# Shaping a minibinder against a carboxymuconolactone decarboxylase family protein

The target is a carboxymuconolactone decarboxylase family protein from Alphaproteobacteria.

Target sequence: MTELYSKAAATNRERIAKLERLTGLPDTLDARQQALHDRIASGPRGRVAGPLALWLHSPELCERAQALGEHLRFNNVLPKALSEMTILIVSAHHRCDYEWHVHAQIAEREGLPADTIAAVKAGRKPDGLPEDADALYDFATGLLRDNAVSDAAYRGVAEHFGTAGVVELAALIGYYQIGAHTLNAVEFRIPGAPSPFGRYDGTG

Starting binder sequence: QSEEEYEETFEEFGEFIVDENGEPFDLEDEEDLEILEQKFLEILKMYFPPALKDDEKIEKLFPLFLKAYEKAQERKRQ

Computed backbone of the complex, before any changes:
């Protein structure tokens, strides 16, 4: 173990030092950043991960984005499986590897069918969605693709989730676009993970 | 930085770290260990940048990463 560490470590550190874009947390945290980091890590998230690690470079942004995200993740009026499907729709639309990896796992644990996840990944509407999920899918893709929501999709979301659900669904879609833009702007990847959207192989 | 914070992060990312065939890396293979060390150092840069400046900490953390990696891959297979 130690000998293998020594042989590769200098080469890997040299490569990492040459990275030109943000890769995660600031190299050093000032007092404001450290206090915010520790508060987030001690809360329901348990650690500062993904876009939060990048947002911490702007502590005022991070504090506000963390608070909104905590509500949308843990106290949203939408059923958890449908919130996760929404996040996957946004992740696939923006081809955001990190958001896809993390939330596909959560969606599976929340019971979203594998066929549904595969269809969403491909940008296709899943077959056989229940009425609430069907309306939600059209609502989300309408906003992302057309900047508009059809009357049928609007009524379906309002009927199943109320006007609070309409507002929270729209906010959830917007919030994960902020995350996807941040992650994509710096080419954020899970080290060693395959790219779900083919960004490594030039198909992008 | 607590040992628990390192372990949780390593386990979460370890679940996704696979070779080009989607298979876990072999901890008995020198080339695979070099690849895993590269990913470990990238994770440190992402979430624990001060650790990259401390060779003793890197030496202690890499075995912890490998243990978390094995645990994550075993759990994924179950």
């Amino acid at each position: 173990m130690t000998e293998l560490y020594s042989k590769a470590a200098a080469t890997n550190r040299e490569r990492i030092a040459k990275l030109e874009r943000l890769t995660g947390l600031p190299d050093t945290l000032d007092a404001r950043q450290q206090a915010l980091h520790d508060r987030i890590a001690s809360g329901p998230r348990g650690r500062v991960a993904g876009p939060l690690a990048l947002w911490l470079h702007s502590p005022e942004l991070c504090e506000r984005a963390q608070a909104l995200g905590e509500h949308l993740r843990f106290n949203n009026v939408l059923p958890k499986a449908l919130s996760e499907m929404t996040i996957l729709i946004v992740s696939a639309h923006h081809r955001c590897d990190y958001e896809w990896h993390v939330h596909a796992q959560i969606a599976e644990r929340e019971g979203l069918p594998a066929d549904t996840i595969a269809a969403v990944k491909a940008g296709r509407k899943p077959d056989g969605l229940p009425e609430d999920a069907d309306a939600l899918y059209d609502f989300a893709t309408g906003l992302l693709r057309d900047n508009a929501v059809s009357d049928a999709a609007y009524r379906g979301v309002a009927e199943h989730f109320g006007t609070a659900g309409v507002v929270e669904l729209a906010a959830l879609i917007g919030y994960y676009q902020i995350g996807a833009h941040t992650l994509n702007a710096v080419e954020f990847r899970i080290p060693g993970a395959p790219s779900p959207f083919g960004r490594y192989d030039g198909t992008g | 930085q607590s040992e628990e914070e390192y372990e949780e992060t390593f386990e979460e990312f370890g679940e996704f770290i696979v070779d080009e065939n989607g298979e876990p890396f072999d901890l008995e293979d020198e080339e695979d260990l070099e690849i895993l060390e590269q990913k470990f150092l990238e994770i440190l840069k992402m979430y624990f940048p001060p650790a990259l400046k401390d060779d003793e900490k890197i030496e202690k953390l890499f075995p912890l990463f490998l243990k978390a990696y094995e645990k994550a891959q075993e759990r994924k297979r179950q």

Every structure and binding effect described here is a computer prediction, not a measurement.

## Helix 2 and the preceding loop

For this binder, Met46His together with Leu66Val is predicted to hinder binding severely. In the starting design, Met46 of helix 2 rests against the target's Phe188 and Pro191, and its backbone hydrogen-bonds to that of target Leu25. Binder Leu66, in helix 4, has no consistent partner on the target. The variant cannot be placed reliably, so its new contacts are unknown. A rigid histidine ring may fit poorly where a flexible chain lay, or valine may weaken helix 4. The starting design remains the running best.

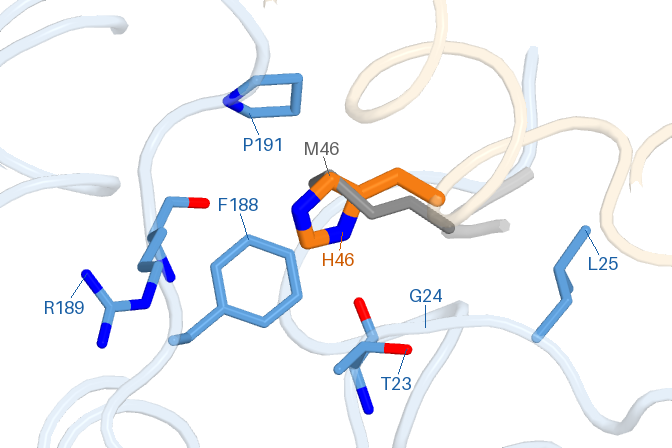
Met46His near target Leu25, Phe188 and Pro191, with the old side chain gray, the new one orange and the target's residues blue. Each close-up shows one of several predicted models, with close polar atoms joined by dashes; only those that persist from model to model count as bonds in the text.

The Gln38Glu and Met46Gln substitutions greatly enhance predicted affinity for the target, and this variant becomes the running best. Binder Glu38 keeps its predecessor's contacts with target Asn12 and Arg15, and its negative charge adds a salt bridge to that arginine. Binder Gln46 preserves the methionine's contacts and adds a hydrogen bond to the backbone of target Arg189. Glutamine has roughly methionine's reach but ends in an amide, a natural partner for exposed loop backbone. Binder Leu41 also gains contact with target Arg13. Because the mutations arrive together, neither can take sole credit.

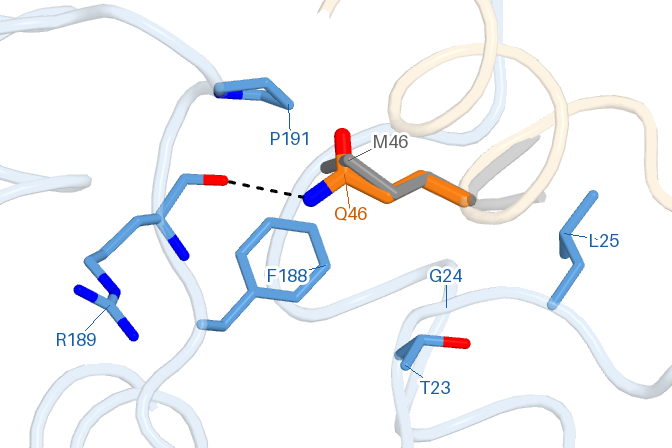
Met46Gln beside target Leu25, Phe188, Arg189 and Pro191.

Taken alone, the Ile17Phe variant is expected to bind the target far less tightly than the running best, and is set aside. Binder Ile17 lies in the loop after helix 1, against target Gly192. With phenylalanine there, no dependable complex emerges. Glycine lets a neighbor come very close to the backbone, so this spot may lack room for an aromatic ring.

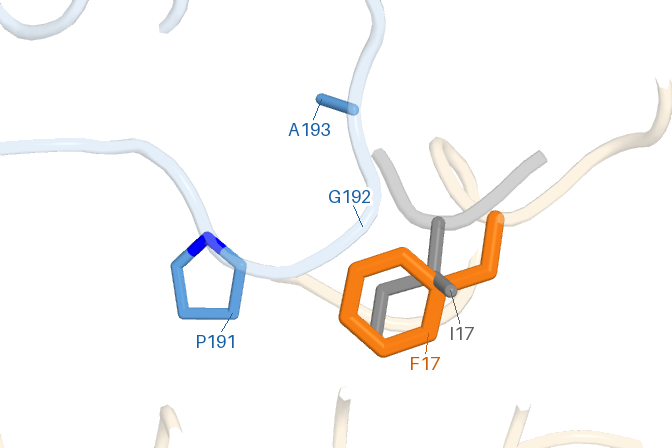
Ile17Phe next to target Pro191, Gly192 and Ala193.

With Glu34Tyr and Asp55Tyr applied, modelled binding is sharply reduced, and neither is kept. Binder Glu34 in helix 2 only grazes target Ala8 and Asn12, whereas binder Asp55 in helix 4 forms a salt bridge with target Arg13. The variant has no trustworthy bound structure. Losing the charge pair is a plausible cause, but so is the bulk of either tyrosine.

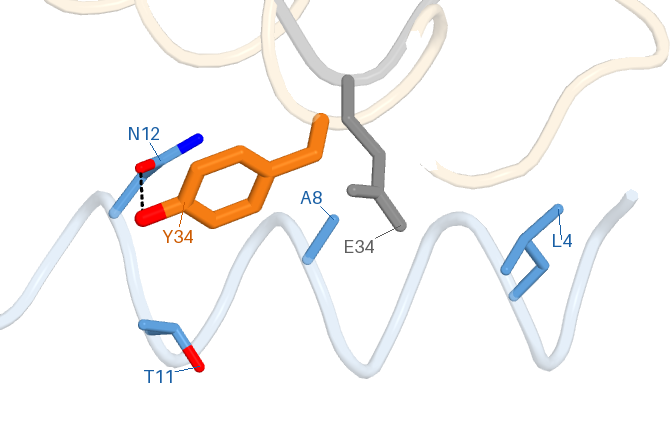
Glu34Tyr facing target Leu4, Ala8, Thr11 and Asn12.

Once Lys39Ala and Phe40Pro are made, the binder is predicted to grip the target much more loosely than the running best does, so both are dropped. Binder Lys39 lies along target Pro191 and Gly192, while binder Phe40 makes no lasting contact across the interface. How the variant would sit is unresolved. Alanine removes most of lysine's packing surface, and proline, lacking a backbone NH, probably disrupts helix 2. A residue need not touch the target to support those that do.

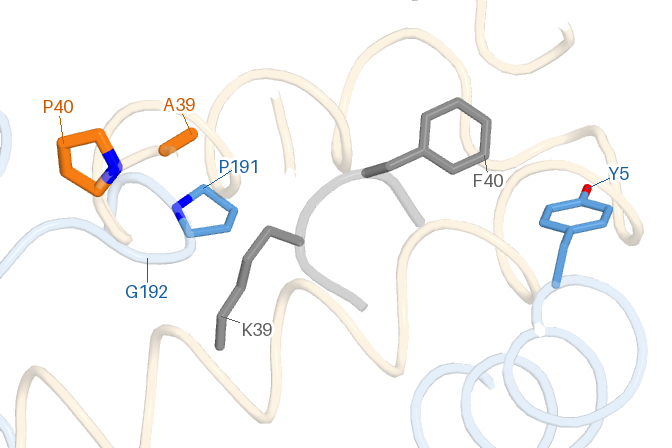
Lys39Ala and Phe40Pro, overlaid on the earlier design's pose, with target Tyr5, Pro191 and Gly192.

## Helix 1 and the contacts along the target's first helix

Relative to the running best, Glu15Lys seems in the model to favor complex formation, and it is carried forward. Binder Glu15 in helix 1 hydrogen-bonds to target Gln105. Lysine keeps a hydrogen bond and also lies against that residue, so its longer hydrocarbon chain may supply useful packing. It also brings a positive charge near target Arg109, which would normally be unfavorable, so the contacts explain the gain only in part.

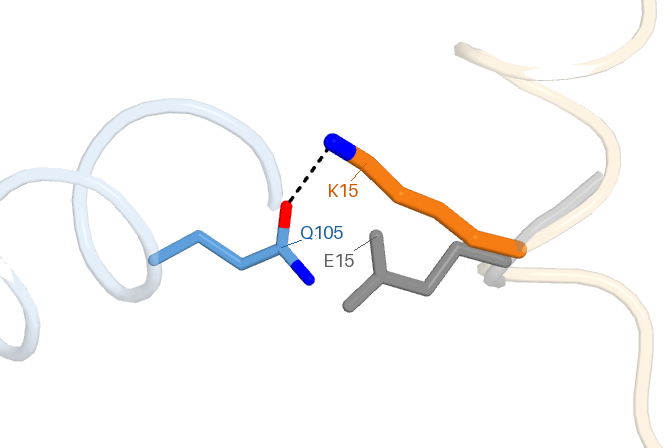
Glu15Lys beside target Gln105.

For this binder, Phe16Tyr combined with Gln46Met is computed to hinder binding, and the running best stands. In helix 1, Tyr16 retains the phenylalanine's contacts with target His101, Gln105 and Ile190 and adds target Ala193. Returning binder position 46 to methionine adds contact with target Thr23 but forfeits the hydrogen bond to target Arg189. Elsewhere, binder Phe13 leaves target Tyr98 and Ile190, and binder Lys45 leaves target Thr23. The result fits a useful role for the glutamine amide, although the tyrosine may share the blame.

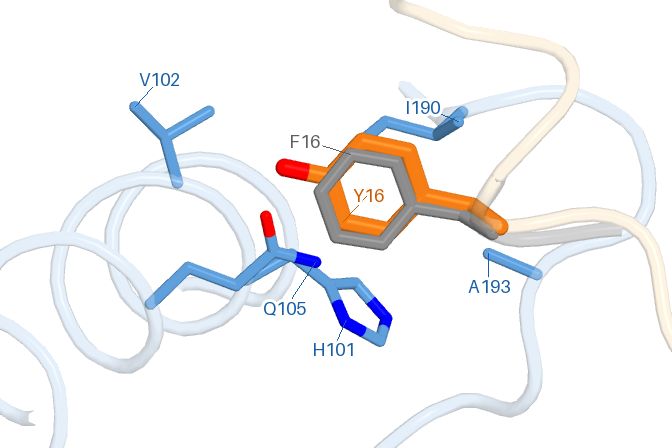
Phe16Tyr among target His101, Gln105, Ile190 and Ala193.

The Glu37Asn substitution reduces predicted affinity for the target and is not adopted. Binder Glu37 in helix 2 rests on target Ala9, whereas asparagine touches target Ala8 instead. The shorter chain may cover this helix less well, or the lost charge may matter, but so small a change in contacts does not settle the cause.

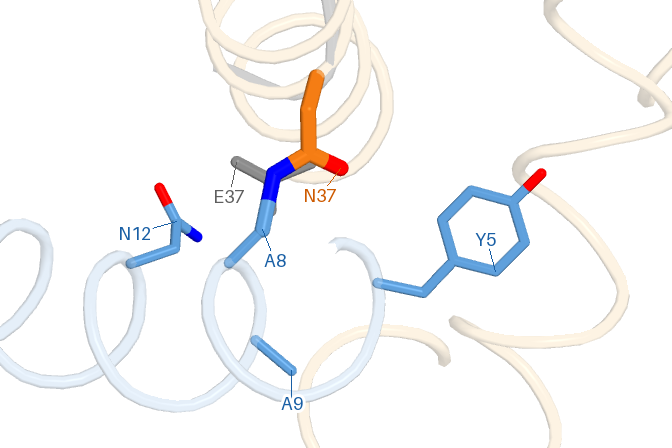
Glu37Asn opposite target Tyr5, Ala8, Ala9 and Asn12.

Taken as a pair, Glu8Trp and Glu59Val give a variant expected to bind far less tightly than the running best, and both are discarded. In binder helix 1, Glu8 skims target Arg47, while tryptophan lies on target Gly46. In helix 4, Val59 meets target Tyr5 where the glutamate had no stable partner.

Other contacts appear, including binder Phe13 with target Arg47, but hydrogen bonds are lost from binder Val18 to target Gly192 and from binder Tyr47 to target Gly50. This suggests that the binder shifts, and that its new contacts do not repay those it gives up.

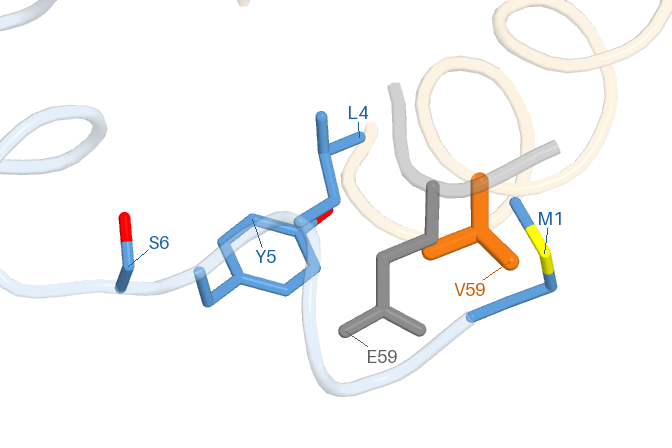
Glu59Val near target Met1, Leu4, Tyr5 and Ser6.

With Glu42Met and Asp55Glu applied, predicted binding is enhanced, and the variant becomes the running best. Binder Glu42 in helix 2 forms a salt bridge with target Arg15 but also lies against the nonpolar target residues Ile16 and Pro191. Methionine gives up the bridge, keeps those neighbors and reaches target Leu19, plausibly a better match for a hydrophobic patch. Binder Glu55 preserves the salt bridge to target Arg13 with a longer chain, and binder Leu52 gains a backbone hydrogen bond to the same arginine. Either mutation, or both, could be responsible.

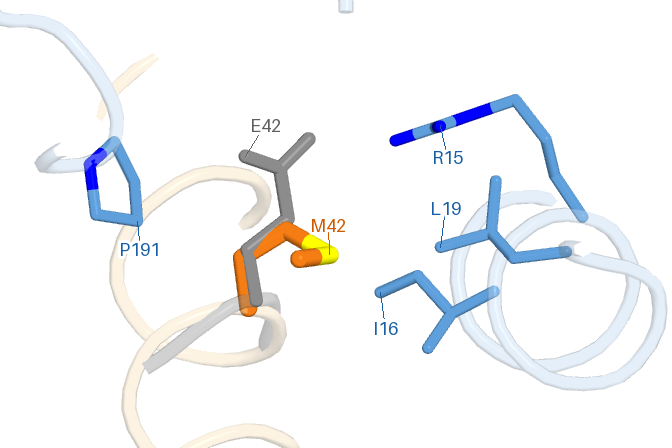
Glu42Met among target Arg15, Ile16, Leu19 and Pro191.

Once Phe16Glu is made, the binder is expected to hold the target far more loosely than the running best does, so phenylalanine stays. Its ring rests on target His101 and Ile190. Glutamate instead hydrogen-bonds to target His101 and Gln105, while binder Phe13 loses target Tyr98 and Ile190, and binder Lys15 loses its hydrogen bond to target Gln105. The two binder phenylalanines probably work as a hydrophobic cluster, which neither the new polar bonds nor contacts gained elsewhere can replace.

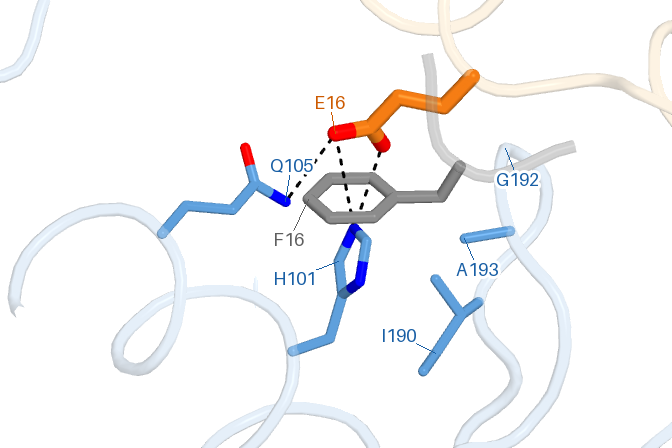
Phe16Glu with target His101, Gln105 and Ile190.

## Around the target's N-terminus

Relative to the running best, Phe62Ile seems to leave modelled complex formation essentially unaffected, and it is not carried forward. Binder Phe62 in helix 4 lies against target Tyr5, and isoleucine touches both that residue and target Leu4. A sizable nonpolar side chain apparently suffices here, aromatic or not.

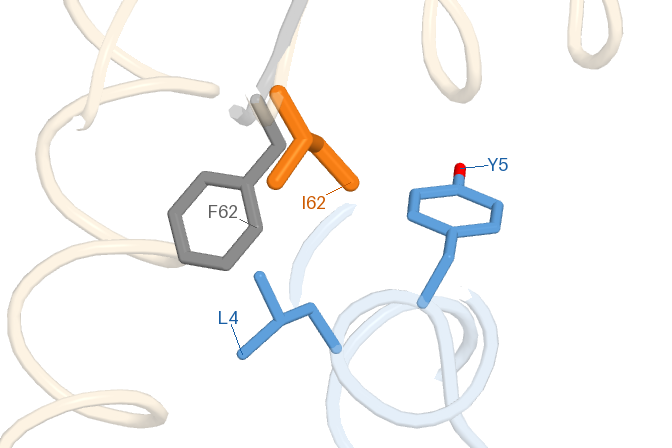
Phe62Ile against target Leu4 and Tyr5.

For this binder, Glu59Ala is predicted to be roughly binding-neutral, and the running best is unchanged. Binder Glu59 now rests against target Met1, whereas alanine only brushes target Leu4. Since both length and charge can go at no clear cost, the glutamate probably contributes little. Its removal alone is thus unlikely to explain the result for Glu8Trp with Glu59Val.

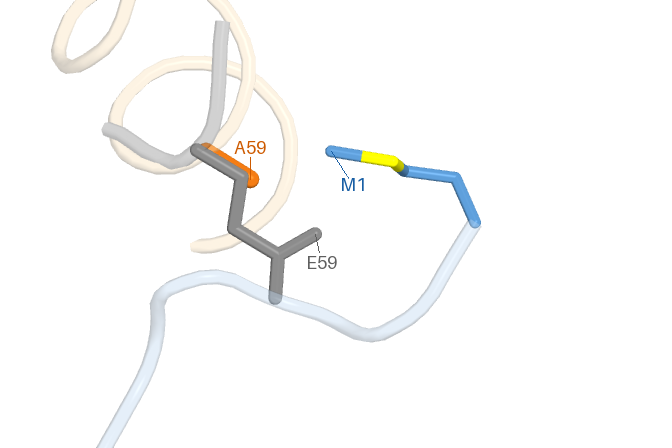
Glu59Ala beside target Met1.

The Leu33Val substitution is about neutral with respect to computed affinity and is not retained. Binder Leu33 in helix 2 has no persistent contact with the target, while valine touches target Tyr5. An added contact evidently need not bring a detectable benefit.

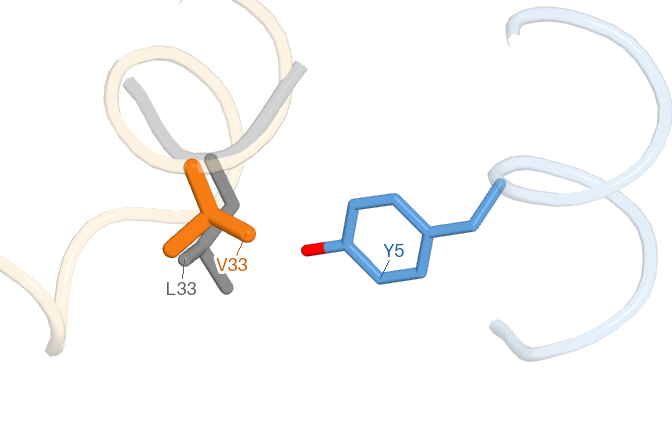
Leu33Val near target Tyr5.

## Helices 2 and 3 against the target's loops

Taken together, Tyr47Trp and Leu52Phe give a variant predicted to bind about as tightly as the running best, which stays in place. Binder Tyr47 in helix 2 touches target Ala49 and hydrogen-bonds to the backbone of target Gly50. Tryptophan loses that bond but spreads over target Ala49, Ala53, Tyr98 and Phe188. In binder helix 3, Phe52 replaces a backbone hydrogen bond to target Arg13 with packing against target Arg13, Ile16 and Ala17. Broader packing, along with new contacts at target Thr23 and Asp27, may offset the lost bonds, or one mutation may mask the other.

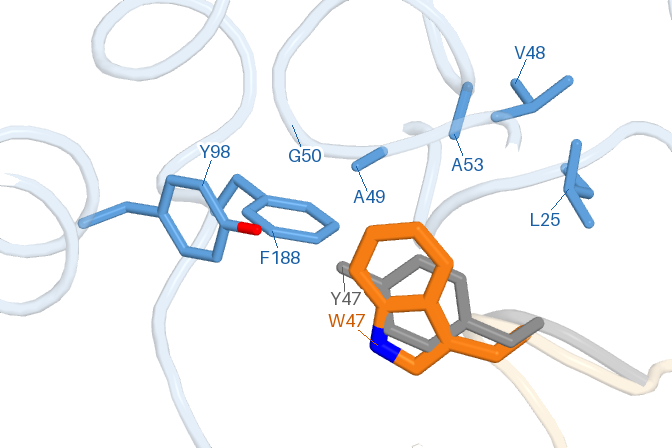
Tyr47Trp among target Ala49, Gly50, Ala53, Tyr98 and Phe188.

With Pro49His and Glu59Trp applied, computed binding is greatly reduced, and both are rejected. Binder Pro49 in helix 3 nestles against target Leu25 and Asp27, and binder Glu59 touches target Met1. No convincing bound arrangement is found for the variant. Histidine may spoil the compact fit of proline, but tolerance of alanine at binder position 59 does not show that tryptophan fits there.

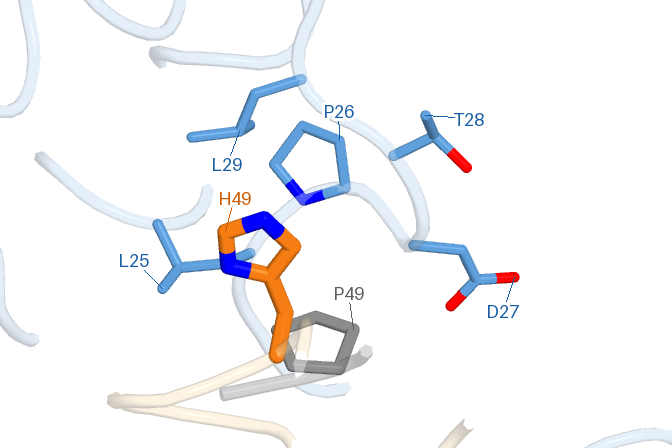
Pro49His alongside target Leu25, Pro26 and Asp27.

Once Glu38Lys and Lys39Ile are made, the binder is expected to grip the target about as tightly as the running best does, and neither is adopted. Binder Lys38 still touches target Asn12, but puts a like charge beside target Arg15 in place of the salt bridge, and hydrogen-bonds to target Thr203. Binder Ile39 keeps the lysine's contacts with target Pro191 and Gly192. Meanwhile, binder Leu41 gains target Asn12 and binder Met42 loses target Ile16. The salt bridge thus appears replaceable in this setting, and binder position 39 may need packing surface more than charge.

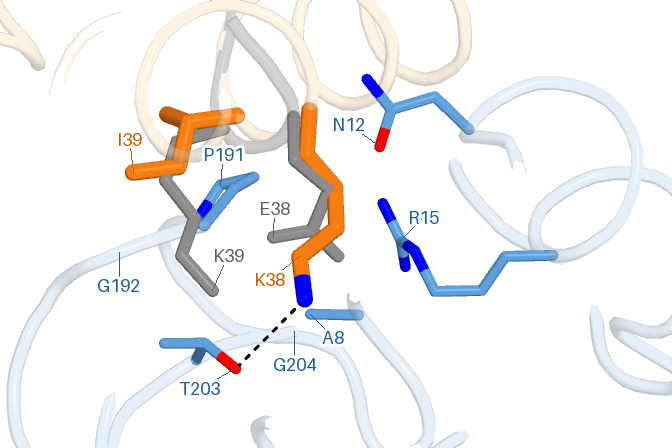
Glu38Lys and Lys39Ile with target Asn12, Arg15, Pro191, Gly192 and Thr203.

## The interface as a whole

The best design overall carries Glu15Lys, Gln38Glu, Glu42Met, Met46Gln and Asp55Glu. It is predicted to bind far better than the starting design, and its interface is modelled with confidence.

Final binder sequence: QSEEEYEETFEEFGKFIVDENGEPFDLEDEEDLEILEEKFLMILKQYFPPALKDEEKIEKLFPLFLKAYEKAQERKRQ

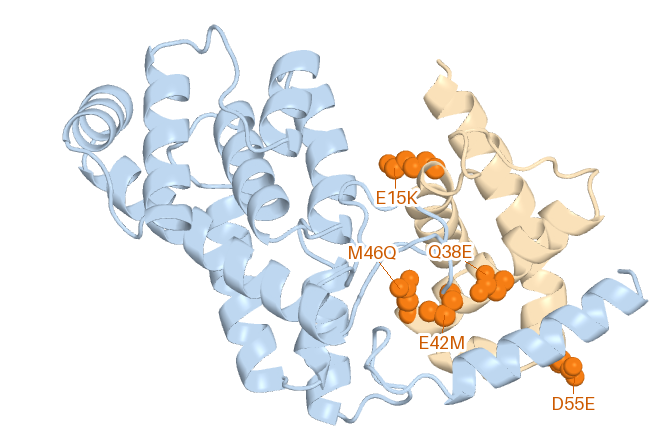
The whole final complex, with the target pale blue, the binder pale orange and side chains that differ from the start as orange spheres.

The predictions favor a binder that fits closely around the target loop from Phe188 to Pro194. In helix 1, this means phenylalanines at positions 13 and 16 against target Ile190, with lysine preferred over glutamate at 15. Binder Ile17 and Val18 follow the loop's backbone. Helix 2 offers a substantial side chain at 39, a flexible nonpolar one at 42, a hydrogen-bonding amide at 46 and an aromatic ring at 47, followed by a compact proline at 49 in helix 3.

Along the target's first helix, the favored designs have glutamate at binder position 37, an acid at 55 facing target Arg13, and a hydrophobic residue at 62. Glutamate at 38 suits target Arg15 but appears dispensable, and binder positions 33 and 59 tolerate smaller side chains. The preferences from 38 through 55 rest on paired mutations and are correspondingly less certain.

The predictions argue against glutamate at binder position 16, phenylalanine at 17 and asparagine at 37. More tentatively, they disfavor proline within helix 2, histidine at 46 or 49, and large aromatic replacements for the acids at 8, 34, 55 and 59. Above all, they favor changes that leave the phenylalanine cluster and the hydrogen bonds to the target's backbone intact.